The target is NudL, a putative Nudix hydrolase from Propionibacteriaceae. The site is made mostly of loops, with a few strand residues and a helix histidine, and it mixes hydrophobic patches with positively charged side chains.

Target sequence: MPEQIPDVEGPDFLDDATDSPERPRPLTGYPRDLGERDLELDERPAAQRPVPSLLHTLRTRLRDPQTQQRILVDRAAQGGRRAAVLALFDTRPPAPQLLFVEKAAHLRKHAGQIAFPGGTWAEGDDGPIGTAQREAGEEAAVRPDSFRVLGVLPAAHVAVSGFDVSTVVAWWHTPHPVEVNDPGEIAALHRVEVARLVDPQNRATVRYPGGRSGPAFLIDDLFIWGLTAHLVDAILDLAGWAVPWDHDRVRAVPSRFGRDHNPRH

The starting design is a 78-residue minibinder: MDRLWVQLFYGDIQVYAQKFYTSLEDAIEHIKEIAKEENEDNGGRIEEFFALIVSDDGRSWDLRLRKVGDDFEVEILE

Structure prediction before any mutation:
């Protein structure tokens, strides 16, 4: 089988000028001014377009070894079973979005959870990027030639299951329609605006049985918690988009499965 | 007999979630078996799980499962 080869982009390093954003980090975290270049139509073929400026800080920090040593450290990899997920940024106007899947309600472990597309390593996968590419295609029909990888988060260990989960962060340079492609495991797809993930009114602390707590996102009828919430939280921090939010806004974990059993608030 | 929503956690990780039409007592015995299976898959190293059981009428039970030998004993928390 031919190996999946990235598009005709040059070496692994993009133009150095695009690796260092010229703007200071906005006080609100998320850029309110996308920059004139981000608003203008780029006439180059999509695969040859530079990474949008709003993603430059994120890409730079994803590629920094010292930053890699500091994120998700409380979940450091333990050499377990390998899995990967895809955090896929659609940067089209009017607002950047991330793609999530909703796990089917009948699943034993992940019933109704919101997750990035992804899954377990399979023989033949080319590292975590290969796993994320294959699984996003299998679950959501995402084409592997439609996105460019910006970097990979350190693997996060999921106790009990024993997985070390790599998060592949990517820019969807050629976004296209997606659909549930594995209805046995996936109940729905969700495109969530990044601004809504940043909005402190949508953030909460989830309290688990036994007194542990962690970050959560409450957006319409979506309740993002668990590993996925930790990954989103890390991505917002790396991107420089995180802003203060009310950690005393506490919610119990969802006690129902799937959309039909997850009432708002 | 109620419809029960049963979730098992290790820390902030949901390791099991399922709905049942059953008694609370039978749901508790079932989740003890699930905890035993999950621990066996983890080399027997897990000393404690927590569970949440919720009925359709809004009653809920927080459970602590502690390892005793190869099995788990359940305490319903206040």
């Amino acid at each position: 089988m031919p190996e999946q080869i990235p598009d005709v982009e040059g070496p692994d390093f993009l133009d150095d000028a695009t690796d260092s954003p010229e703007r200071p980090r906005p006080l609100t975290g998320y850029p309110r001014d996308l920059g004139e270049r981000d608003l203008e139509l780029d006439e180059r073929p999509a695969a040859q377009r530079p990474v949008p400026s709003l993603l430059h800080t994120l890409r730079t920090r994803l590629r920094d070894p010292q930053t890699q040593q500091r994120i998700l450290v409380d979940r450091a990899a333990q050499g377990g079973r390998r899995a990967a997920v895809l955090a896929l940024f659609d940067t089209r106007p009017p607002a950047p979005q991330l793609l999530f899947v909703e796990k089917a309600a009948h699943l034993r472990k992940h019933a109704g959870q919101i997750a990035f597309p992804g899954g377990t390593w399979a023989e033949g996968d080319d590292g975590p990027i290969g796993t994320a590419q294959r699984e996003a295609g299998e679950e959501a029909a995402v084409r592997p030639d439609s996105f460019r990888v910006l970097g990979v988060l350190p693997a996060a260990h999921v106790a009990v299951s024993g997985f070390d989960v790599s998060t592949v962060v990517a820019w969807w340079h050629t976004p296209h329609p997606v659909e549930v492609n594995d209805p046995g495991e996936i109940a729905a797809l969700h495109r969530v605006e990044v601004a809504r993930l940043v909005d402190p009114q949508n953030r909460a602390t989830v309290r688990y049985p036994g007194g542990r707590s962690g970050p959560a996102f409450l957006i319409d009828d979506l309740f993002i918690w668990g590993l996925t919430a930790h990954l989103v939280d890390a991505i917002l921090d790396l991107a420089g988009w995180a802003v203060p939010w009310d950690h005393d806004r506490v919610r119990a974990v969802p006690s129902r499965f799937g959309r039909d059993h997850n009432p708002r608030h | 007999m109620d419809r029960l929503w049963v979730q098992l956690f290790y820390g902030d990780i949901q390791v099991y979630a399922q709905k049942f039409y059953t008694s609370l007592e039978d749901a508790i015995e079932h989740i003890k078996e699930i905890a035993k299976e999950e621990n066996e898959d983890n080399g027997g190293r897990i000393e404690e799980f927590f569970a949440l059981i919720v009925s359709d009428d809004g009653r809920s039970w927080d459970l602590r499962l502690r390892k005793v030998g190869d099995d788990f004993e359940v305490e319903i928390l206040e």

All structures and binding outcomes here come from a model, and none has been measured. Each mutant is compared with the parent sequence, meaning the best design up to that point.

The first mutant pairs F9E with F49Y, and it shows a large predicted loss of affinity. The model can no longer place the binder reliably. In the parent, Phe9 on the binder's first strand nestles among the target's Tyr208, Pro209, Trp225 and Val253, while Phe49 on the third strand has no consistent contact. A charge in that hydrophobic patch is the likelier cause, though neither swap is tested alone.

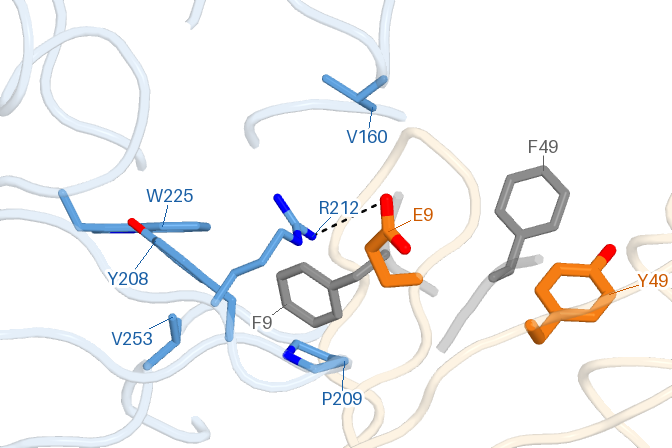
F9E and F49Y near target Tyr208, Pro209, Trp225 and Val253, with old side chains gray, new ones orange and target residues blue. Each close-up shows one of several predicted models, with close polar atoms joined by dashes; the text goes by what most predictions agree on, which may be fewer bonds.

Next come F9L and D12I, which by the model's reckoning make a far weaker binder, again without a dependable pose. Leucine stays hydrophobic but lacks phenylalanine's broad ring. Isoleucine cannot reproduce the salt bridge to target Arg75 or the hydrogen bond to His230 that Asp12 makes from its binder loop. Either change could be responsible.

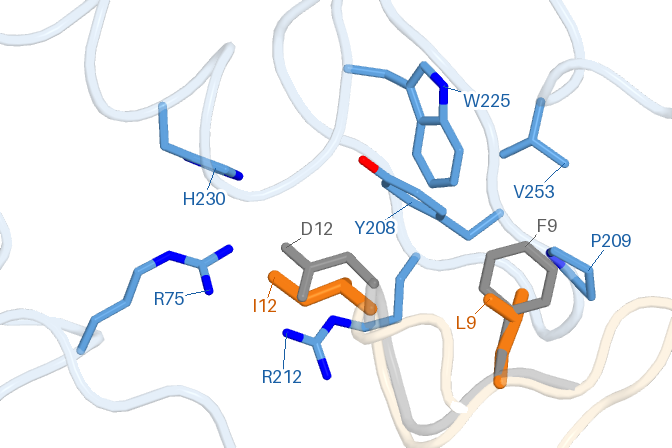
F9L and D12I laid onto the parent's pose, near target Arg75, Tyr208, Trp225 and His230.

With F50Y, predicted affinity probably stays level with the parent. The tyrosine, on the third strand, rests against target Pro209 and Gly210 just as the phenylalanine does, so the hydroxyl seems tolerated. Elsewhere, binder Gln7 picks up target Phe257 and Asp12 loses its bond to His230. The parent stays.

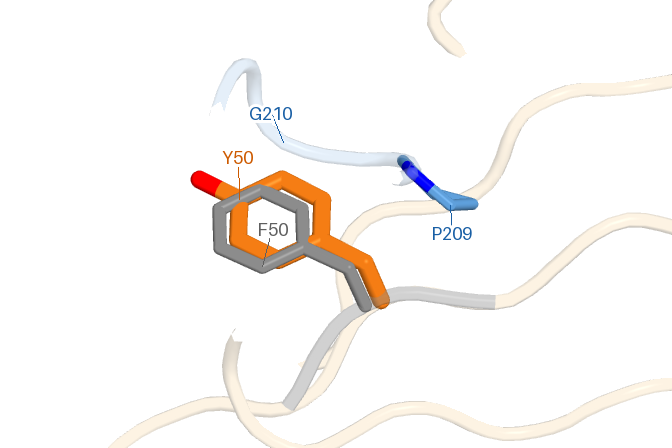
F50Y beside target Pro209 and Gly210.

If Y16R and A17R go in together, the parent is expected to be the better binder by far, and the mutant has no clear docking position. Both positions lie on the binder's second strand. In the parent, Tyr16 leans on target Arg108 and Ala17 pairs with that residue backbone to backbone. The swaps plausibly crowd this pairing and put positive charge beside a positive loop.

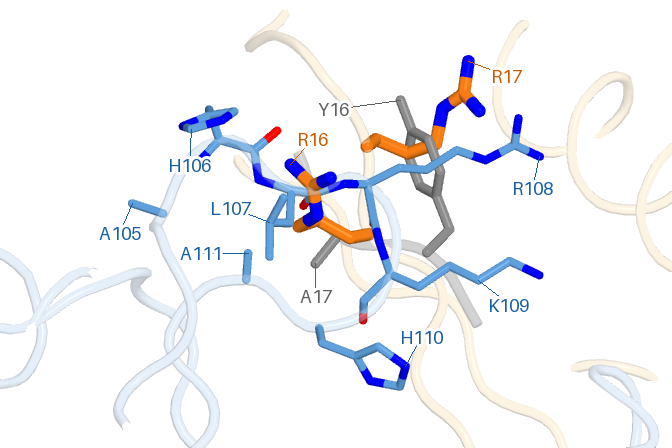
Y16R and A17R laid onto the parent's pose, along the target loop containing Arg108 and Lys109.

Compared with the parent, the binder carrying D12E shows a predicted gain in affinity. Glu12 keeps the contact with target Tyr208 and the hydrogen bond to His230, but loses the Arg75 salt bridge. The longer side chain may sit more comfortably, although the contacts alone don't explain the gain. D12E joins the parent sequence.

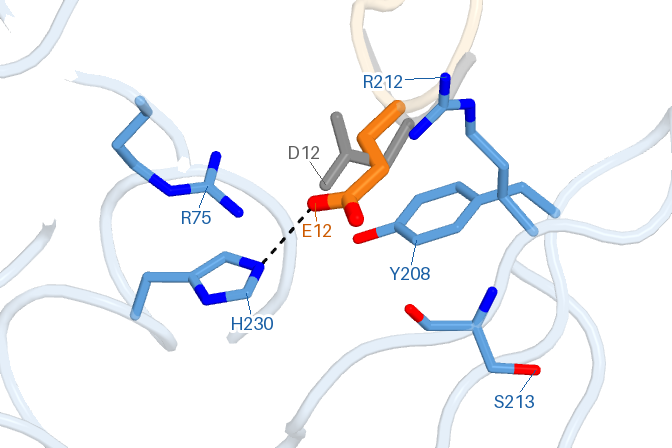
D12E among target Arg75, Tyr208 and His230.

Y16R on its own is, by the model's estimate, a weaker binder than this parent. Arg16 still touches target Arg108, but like charges now sit close together, and repulsion is the natural explanation. Binder Gln14 also shifts its hydrogen bonding from the backbone of Lys109 to that of His110 and Ala111. Tyr16 stays. The milder loss hints that A17R added to the earlier one, though the parents differ.

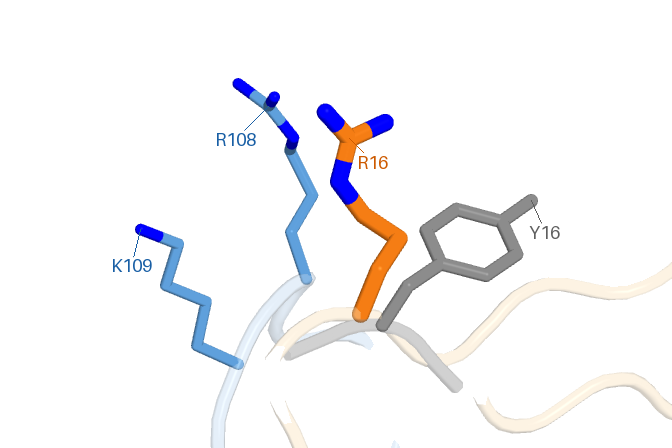
Y16R next to target Arg108 and Lys109.

The Q7V mutant's computed affinity sinks far below the parent's, and its placement becomes uncertain. Gln7, on the first strand, hydrogen-bonds to the backbone of target Pro254 and lies against Phe257. Valine is shorter and its side chain cannot hydrogen-bond, so the swap probably removes an anchor.

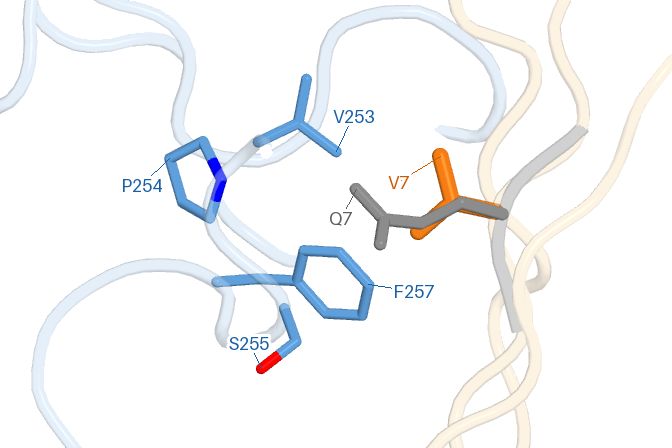
Q7V laid onto the parent's pose, near target Pro254 and Phe257.

Put W5V in, and the mutant is predicted to roughly match the parent. Trp5, on the same strand, touches target Ser255, Arg256 and Phe257, and valine gives up only Arg256. The large ring therefore looks dispensable, but with nothing gained, Trp5 is kept.

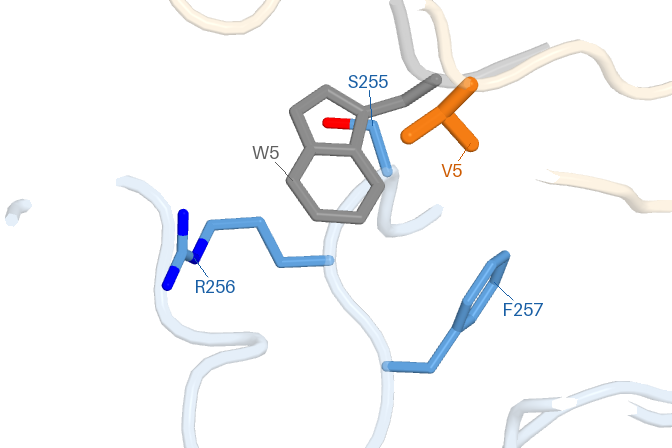
W5V beside target Ser255, Arg256 and Phe257.

Against the parent, F50R shows a steep predicted loss of affinity, and the model finds no convincing complex. Phe50 offers a flat face to target Pro209 and Gly210. Since tyrosine is tolerated and flexible, charged arginine is not, this spot appears to prefer an aromatic ring.

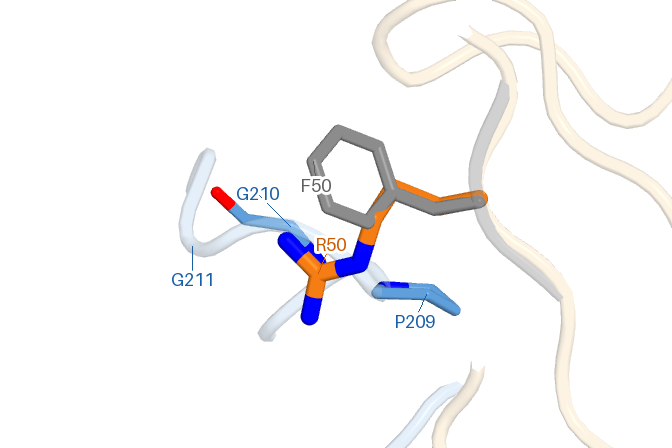
F50R laid onto the parent's pose, by target Pro209 and Gly210.

The model reckons R3E a stronger binder than the parent. Neither residue at this first-strand position makes a lasting contact with the target. Elsewhere, binder Trp5 trades target Ser255 for His261, Leu52 reaches Ser255, and Lys19 slips off Phe257. Reversing the charge may suit the target's arginine-rich tail at a distance, but no direct contact accounts for the result. R3E is carried forward.

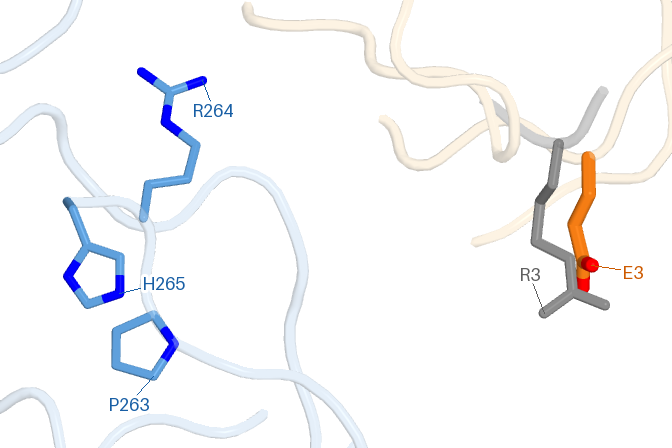
R3E with target Pro263, Arg264 and His265.

With Q14R and D56E together, predicted affinity rises above the parent's. Gln14, on the second strand, bonds to the backbone of target His110 and Ala111 and touches His110 and Trp225. Arg14 bonds to the backbone of Lys109 and Ala111 and lies against Gln113 and Trp225, a fit that may reflect arginine's reach and its supply of hydrogen-bond donors. In a binder loop, Glu56 keeps the backbone hydrogen bond that Asp56 makes to target Arg256, while Trp5 lets go of His261. The credit can't be divided between the swaps, and both enter the parent sequence.

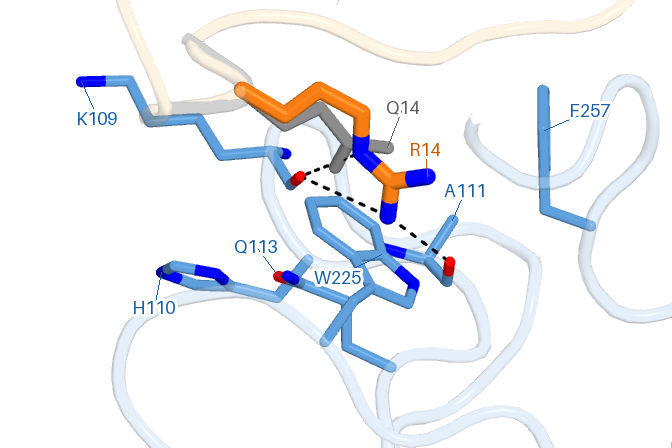
Q14R among target Lys109, His110, Ala111, Gln113 and Trp225.

If V54T goes ahead, the mutant is expected to bind about as well as the parent. Threonine has nearly valine's shape and meets target Ser255 from the third strand in the same way, which probably explains the tie. Val54 remains.

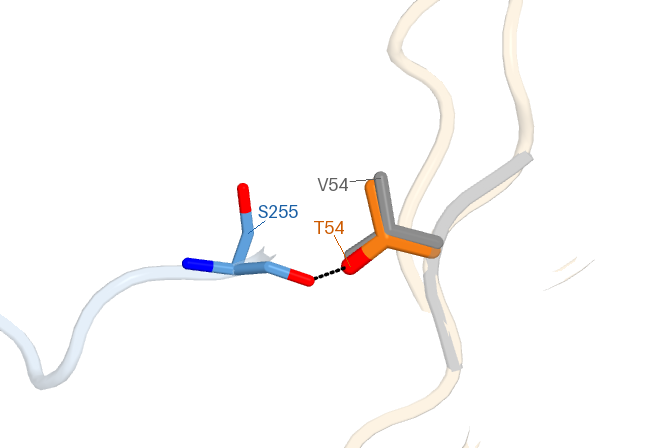
V54T against target Ser255.

Relative to the parent, the binder carrying A17S and V54T shows a large predicted drop in affinity. Ser17 keeps the backbone pairing with target Arg108 but loses alanine's contact with Phe257, and Thr54 only grazes Ser255. Binder Gln7, Leu52 and Glu56 also lose contacts along the target's Ser255 to Phe257 stretch, although Trp5 gains Ser255 and Ile13 gains Val160. Because V54T alone makes little difference, suspicion falls on A17S, by itself or in combination. A hydroxyl may be unwelcome where a methyl group meets Phe257.

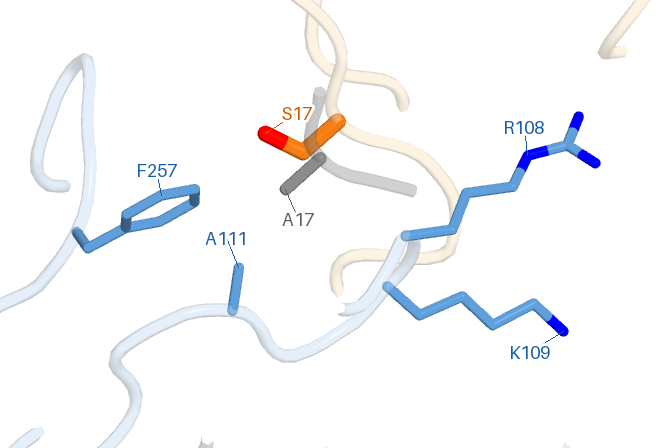
A17S near target Arg108 and Phe257.

By the model's reckoning, K19Q is about as good a binder as the parent. Lysine and glutamine alike just brush target Phe257 from the second strand, so the position seems peripheral. Binder Leu52 loses its Ser255 contact at no evident cost. The parent is unchanged.

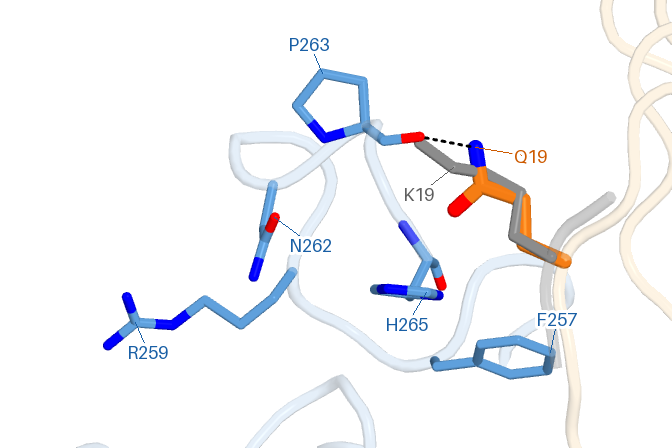
K19Q near target Phe257 and Arg259.

The best design overall carries R3E, D12E, Q14R and D56E. It is predicted to bind far better than the starting design, with a confidently modelled interface.

Final sequence: MDELWVQLFYGEIRVYAQKFYTSLEDAIEHIKEIAKEENEDNGGRIEEFFALIVSEDGRSWDLRLRKVGDDFEVEILE

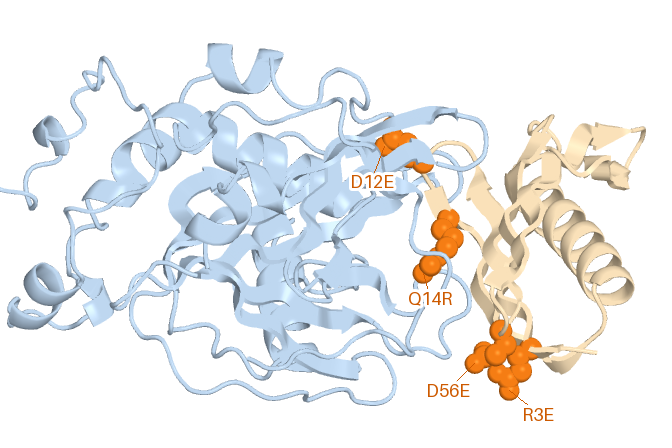
The whole final complex, with the target pale blue, the binder pale orange and side chains that differ from the start as orange spheres.

So what does this target want? The predictions favor a binder whose strands carry most of the interface. Gln7 supplies a hydrogen bond to the target's Pro254 backbone, an aromatic ring at binder position 50 covers Pro209 and Gly210, and small, nonpolar Ala17 fits by Phe257 while pairing with Arg108. Uncharged Tyr16 is preferred to arginine beside Arg108. Phe9 looks worth keeping in the patch around Tyr208 and Trp225, though it is only ever changed alongside another residue. Binder Tyr10, Ile13 and Val15 against target Val158 to Val160, and Glu37 and Glu38 against Arg108 and Lys109, are part of the modelled interface but go untested.

The predictions also favor glutamate at binder positions 3 and 12, and Arg14 together with Glu56, while positions 5, 19 and 54 each tolerate the single swap tried. They argue against arginine at 16 or 50, valine at 7, and probably anything bulky or polar at 17. Positive charge is best judged position by position, since the favored design has an arginine at 14, where it can reach the target's backbone.